Side-chain replacements in a minibinder against a bacterial RNA methyltransferase

A protein surface made largely of loops and helix edges poses an awkward chemical problem. Charged side chains and exposed backbone groups lie among nonpolar ones, and a binder must compensate for the water it strips from each polar group it covers. The target here, a bacterial RNA methyltransferase (possibly one domain of it), offered such a surface to a helical minibinder of 92 residues.

Target sequence: MRKLRHEEIPRPDPKTAHSLSGHPVSVLLDNVRSIYNVGAMFRTSDAALIEKLYLTGITGTPENRGLHKTALGAQDTVRWEYCRDPLPVVQALKRDGYTIGVLEITDCPTPTTDIEESSFPLCLIVGNELHGVREELVAEADVAFEIPQFGAKQSLNVAVAYGIAIFDIVRSYRRYAGLGGHPLPSAAGFEGMRHG

Starting binder sequence: SAEELAAKRLGEFRTLMRAYISVVKKTRRRPVTLEDIAATGRIIQGFADLLKLAPEMEPETLRRAQKEHAKSQRLLPVLIRKYEAQKKASGQ

A model of the two together, with the target as the first chain:
Amino acid sequence: MRKLRHEEIPRPDPKTAHSLSGHPVSVLLDNVRSIYNVGAMFRTSDAALIEKLYLTGITGTPENRGLHKTALGAQDTVRWEYCRDPLPVVQALKRDGYTIGVLEITDCPTPTTDIEESSFPLCLIVGNELHGVREELVAEADVAFEIPQFGAKQSLNVAVAYGIAIFDIVRSYRRYAGLGGHPLPSAAGFEGMRHG
Amino acid sequence: SAEELAAKRLGEFRTLMRAYISVVKKTRRRPVTLEDIAATGRIIQGFADLLKLAPEMEPETLRRAQKEHAKSQRLLPVLIRKYEAQKKASGQ
Repeated sequence: MRKLRHEEIPRPDPKTAHSLSGHPVSVLLDNVRSIYNVGAMFRTSDAALIEKLYLTGITGTPENRGLHKTALGAQDTVRWEYCRDPLPVVQALKRDGYTIGVLEITDCPTPTTDIEESSFPLCLIVGNELHGVREELVAEADVAFEIPQFGAKQSLNVAVAYGIAIFDIVRSYRRYAGLGGHPLPSAAGFEGMRHG
Repeated sequence: SAEELAAKRLGEFRTLMRAYISVVKKTRRRPVTLEDIAATGRIIQGFADLLKLAPEMEPETLRRAQKEHAKSQRLLPVLIRKYEAQKKASGQ
């Protein structure tokens, strides 16, 4: 067993990465306050190969240079869009056939490990660090996802919670689609994700 | 056997789900085509046919198929409206 050097790690060409259609999972950030959390979520979104990242309300965008410190170039490979009001976006996605999921503690939780095939294509809503997902967006949701937690602490950092949730979801999609769990050999795992 | 039939129905459900996901992804990224509309019609009929076989399905698969049938039915008029709007905008 040998640790690979950074340059040995197989990855799609950064120049064409933005043309990949991604897994059928889009993500909407509802008023995420910290530009550093947003940047971390960009990097996680690239690694998960999501379809699109919606930046809404007070959520910072790549125009803020502070985002670049944690995104580390993912702002150039992840498809994203800013929208002041998330509600019309959620409603349009729902009309277009998306399942709307929220990453939130509710009275009807679904573990992130238990996502159903029928929940794809999915838009996952991730909320504010202090207030979570706003009530009017929770009202639009078809499913509420919860990360099973076994410790004494109340909550996870939002970027950490997002990372756990999105990889559980993407792994489940890949099992359903027969795509395998690892992208090796490099480009072969990405061929099915190209634009039609 | 009952187990073999249930596995077959689950496989058919998953085939329809992949077709549904494909239509939704394509029609978000490019103009809607007549084939997208036709494919959606076939998906609706596919779920309807599958639901006629409810006794052969696991309860969870049946619940999912009912939900997806309804979603497919709601998608079709959305795609038709998008197609007509595109056609009007292009002068066709």

All structures and effects on binding were computed, and none was measured. Each mutant was made from, and compared with, the best design up to that point, called the reference. Replacements were always in the binder. The starting design, which could not be placed reliably on the target, served as the first reference.

L75->Y, in helix 3, ranked lower than the starting design and was not kept. Neither the leucine nor the tyrosine version had a dependable binding geometry, so contacts could not explain the difference.

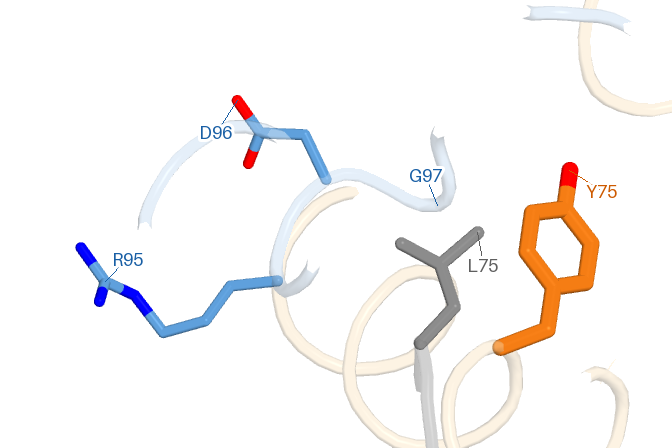
L75->Y near target R95, D96 and G97, with the old side chain in gray, the new one in orange and target residues in blue. Throughout, dashed lines are the polar contacts of just the one model drawn; a bond that most other predictions lack is treated as absent in the text.

K25->R, in helix 1, ranked higher and became the reference. The binder now took up a defined position, with R25 forming a salt bridge to target E51, hydrogen bonding to the backbone of target S21 and G22, and lying against S21, P24 and E51. Lysine carries the same charge, so the gain probably came from the broad guanidinium group, which can engage a carboxylate and backbone carbonyls together.

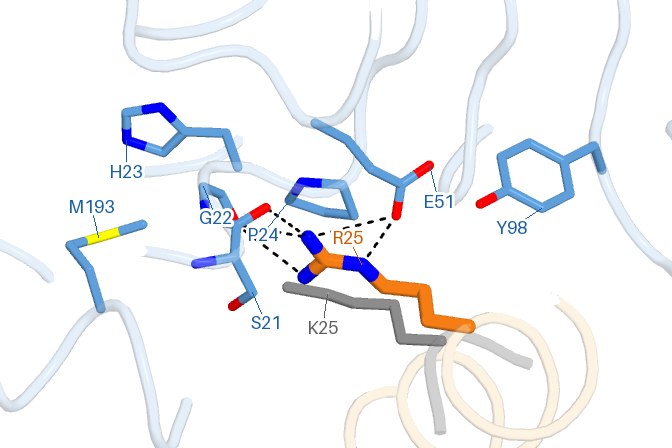
K25->R with target S21, G22, H23, P24 and E51.

Y20->F, also in helix 1, was far inferior by the score and was discarded. The tyrosine had hydrogen bonded to the backbone of target G97 and rested on target P121, whereas the phenylalanine mutant had no reliable placement. Since the side chains differ only by a hydroxyl, that hydrogen bond appeared important for positioning the binder.

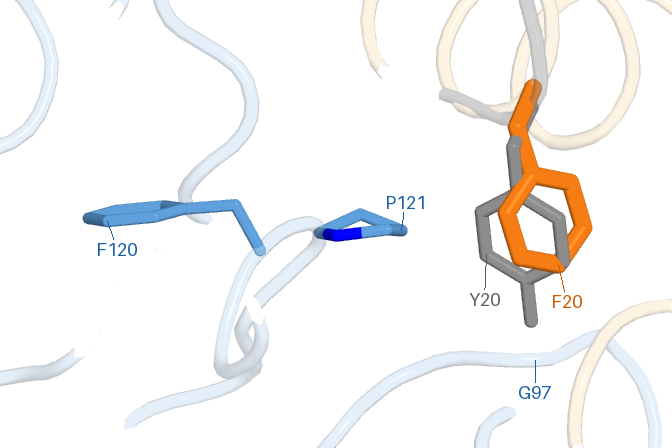
Y20->F beside target G97, F120 and P121.

R64->N, in helix 3, was predicted to stabilize the complex greatly, and the reference became K25->R + R64->N. The arginine had only grazed target E116. Asparagine sat against target S118 and hydrogen bonded to it, while binder K67 gained a salt bridge to target E116 and binder Y20 settled against target G97. A short polar side chain may have let the helix seat more closely on this loop.

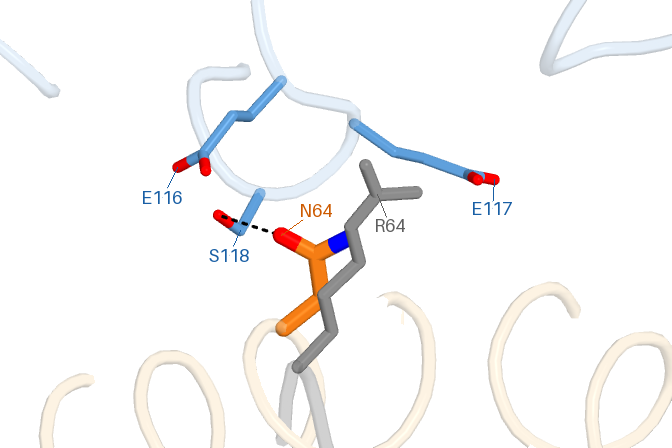
R64->N at target E116, E117 and S118.

The helix 1 mutant R14->Y ranked far lower, so arginine stayed. R14 had lain against target E117 and Y176, making a salt bridge to the former and a hydrogen bond to the backbone of the latter. Tyrosine still touched both and hydrogen bonded to E117, as binder N64 now did too. These neutral contacts apparently could not make up for the lost charge pair and backbone bond.

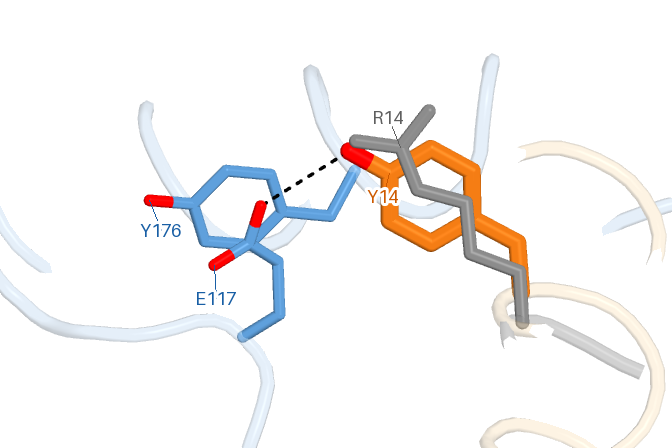
R14->Y with target E117 and Y176.

A large destabilization was predicted for R28->Y, further along helix 1, and it was dropped. The arginine had formed a salt bridge with target D96, hydrogen bonded to target Y54, and packed against target L93, D96 and Y98. With tyrosine, the binding geometry became uncertain. A rigid, neutral ring was presumably a poor substitute for a flexible chain with a charged tip.

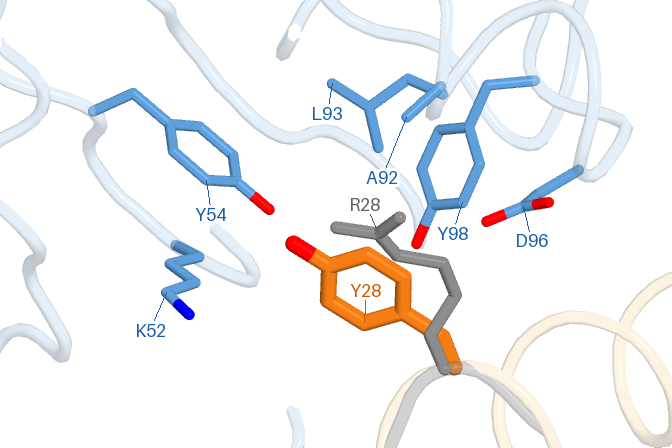
R28->Y, overlaid on the reference pose, among target Y54, L93, D96 and Y98.

Y20->Q ranked far below the reference and was rejected. The tyrosine's contacts with target G97 and P121 gave way to a complex too uncertain to interpret. Glutamine can donate hydrogen bonds but has no ring, and phenylalanine had offered the ring without a donor. Together the results suggested that this position needed both.

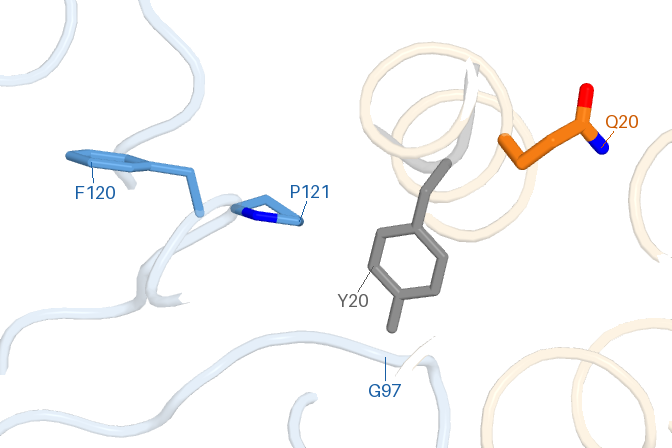
Y20->Q, overlaid on the reference pose, near target G97, F120 and P121.

E68->L, in helix 3, was superior by the score and joined the replacements already in the reference. Both side chains leaned on target S118. Elsewhere, binder M17 and N64 gained packing against target E117, binder R14 lost its packing there, and binder K71 gained a hydrogen bond to target T99. Removing a carboxylate near an acidic loop may have eased repulsion or the cost of burial, although the direct contact alone did not explain the gain.

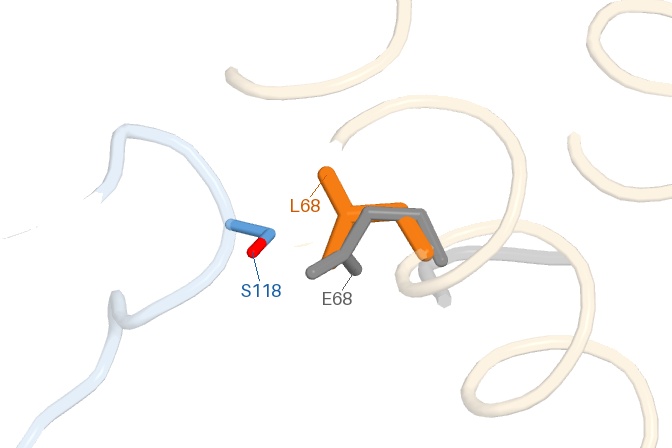
E68->L next to target S118.

R63->Q, in helix 3, ranked about level with the reference and was not adopted. A salt bridge to target E116 was reduced to a glancing contact. That pairing seemed dispensable, perhaps because binder K67 also paired with E116.

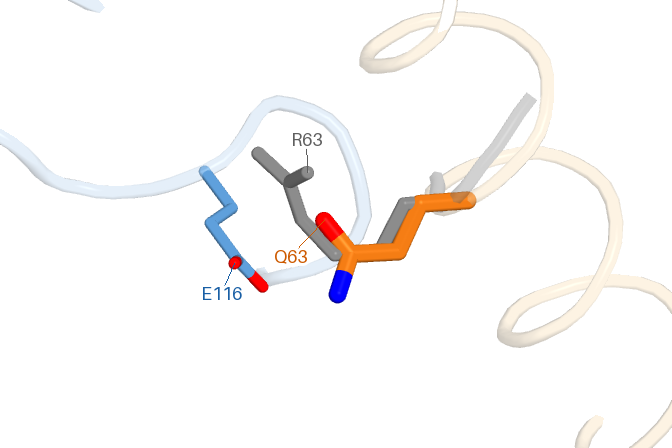
R63->Q next to target E116.

With R29->S, in helix 1, the score was essentially unchanged, and the reference stood. The arginine had been close to the like charge of target R79, whereas serine made no persistent contact with the target. Relieving this apparent repulsion brought no clear benefit, possibly because it had been weak to begin with.

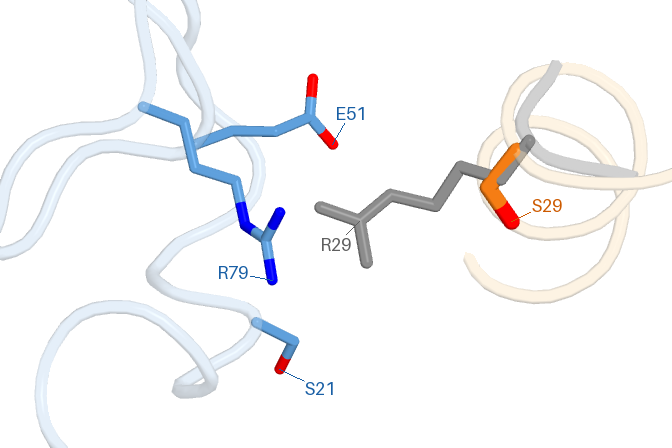
R29->S with target S21, E51 and R79.

N64->L was predicted to destabilize the complex strongly, and asparagine was retained. N64 had packed against target E117 and S118 and hydrogen bonded to both the side chain and the backbone of S118. Leucine touched target E116, E117 and S118 but could not supply those bonds. Packing was also lost between binder K67 and target S118, and between binder L75 and target D96. With both the long arginine and the similarly sized leucine far behind asparagine, the position seemed to call for hydrogen bonding at short reach.

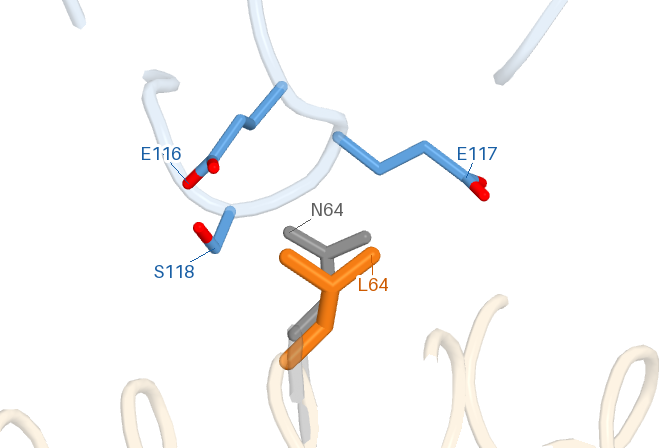
N64->L at target E116, E117 and S118.

R25->A was inferior by the score and was set aside. Alanine gave up the salt bridge to target E51, the backbone bonds to target S21 and G22, and the contact with target P24, touching only the target's terminal G196. Binder I21 also lost its packing against target P121, as did binder V78 against target R95, which suggested a loosening beyond the replaced residue.

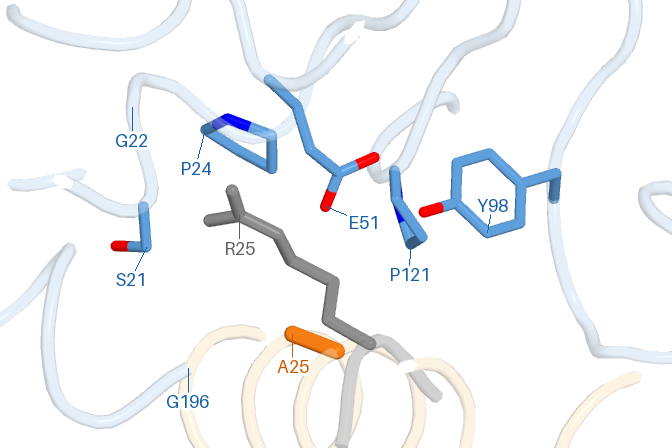
R25->A with target S21, G22, P24, E51, P121 and G196.

R25->S ranked lower as well, leaving arginine in place. Serine hydrogen bonded to target E51 but lacked the salt bridge, the packing and the bonds to the target backbone. Across lysine, alanine and serine, the likeliest reading was that arginine's advantage lay in combining charge, reach and multiple donors.

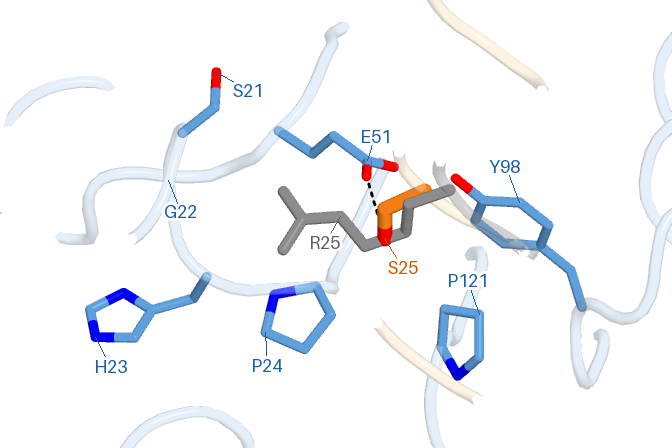
R25->S with target S21, G22, H23, P24 and E51.

The charge reversal E60->K, in helix 3, made no appreciable difference to the ranking and was not carried forward. Neither side chain held a lasting contact with the target, consistent with a position outside the interface.

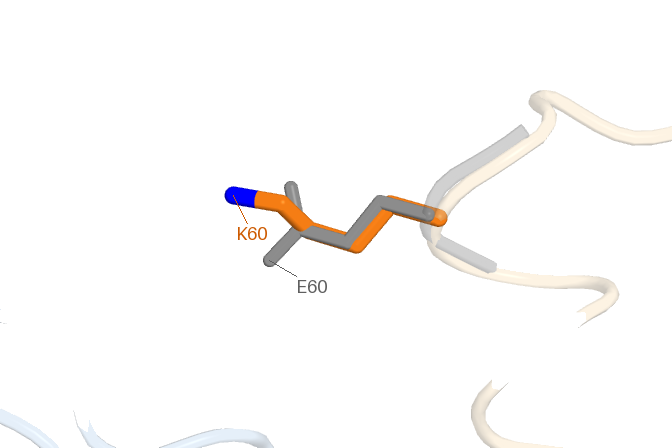
E60->K, with no target residue near enough to be drawn.

K67->H, in helix 3, scored about the same as the reference, which was kept. Lysine had formed a salt bridge with target E116 and rested against target S118. Histidine hydrogen bonded to S118 instead, while binder K71 lost its bond to that residue's backbone. The gains and losses may have roughly cancelled.

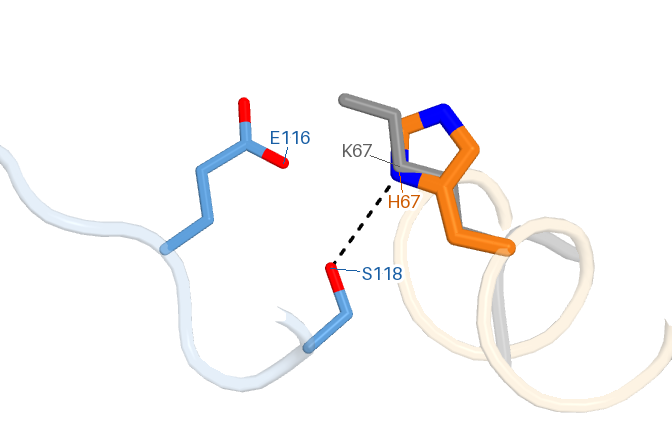
K67->H beside target E116 and S118.

The best design overall was K25->R + R64->N + E68->L. It ranked far higher than the start, and its interface was predicted with confidence.

Final binder sequence: SAEELAAKRLGEFRTLMRAYISVVRKTRRRPVTLEDIAATGRIIQGFADLLKLAPEMEPETLRNAQKLHAKSQRLLPVLIRKYEAQKKASGQ

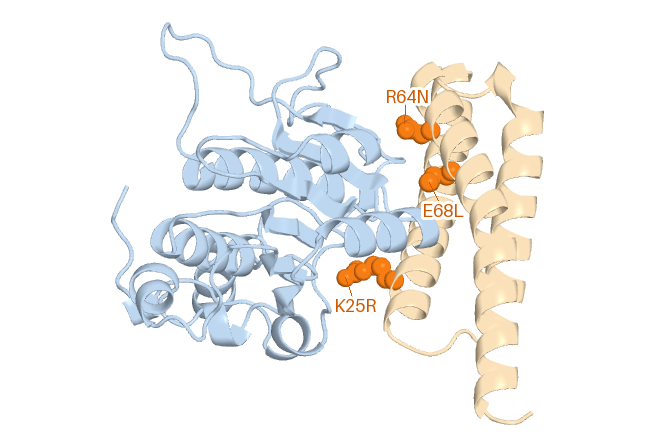
The whole final complex, with the target in pale blue, the binder in pale orange and the side chains from K25->R + R64->N + E68->L as orange spheres.

For this target, the predictions favored a binder whose helix 1 paired with acidic side chains while also hydrogen bonding to exposed backbone. Arginine was preferred at binder position 14 (facing target E117 and Y176), position 25 (target E51, S21 and G22) and position 28 (target D96 and Y54). Position 20 favored tyrosine, apparently for both its ring and its hydroxyl, against target P121 and G97. Nearby, binder I21 and V24 covered a largely nonpolar patch including target P24, Y98, F120 and P121, although neither was varied. On helix 3, the predictions favored a short hydrogen-bonding asparagine at 64 and leucine over glutamate at 68, both against target S118.

Binder positions 29, 60, 63 and 67 each tolerated the replacement tried, so a modelled salt bridge or like-charge contact did not by itself mark a residue as important. The changes to avoid, by these predictions, were tyrosine at 14, 28 or 75 (the last tested only in the starting design), lysine or a small residue at 25, loss of either ring or hydroxyl at 20, and a long charged or purely nonpolar side chain at 64.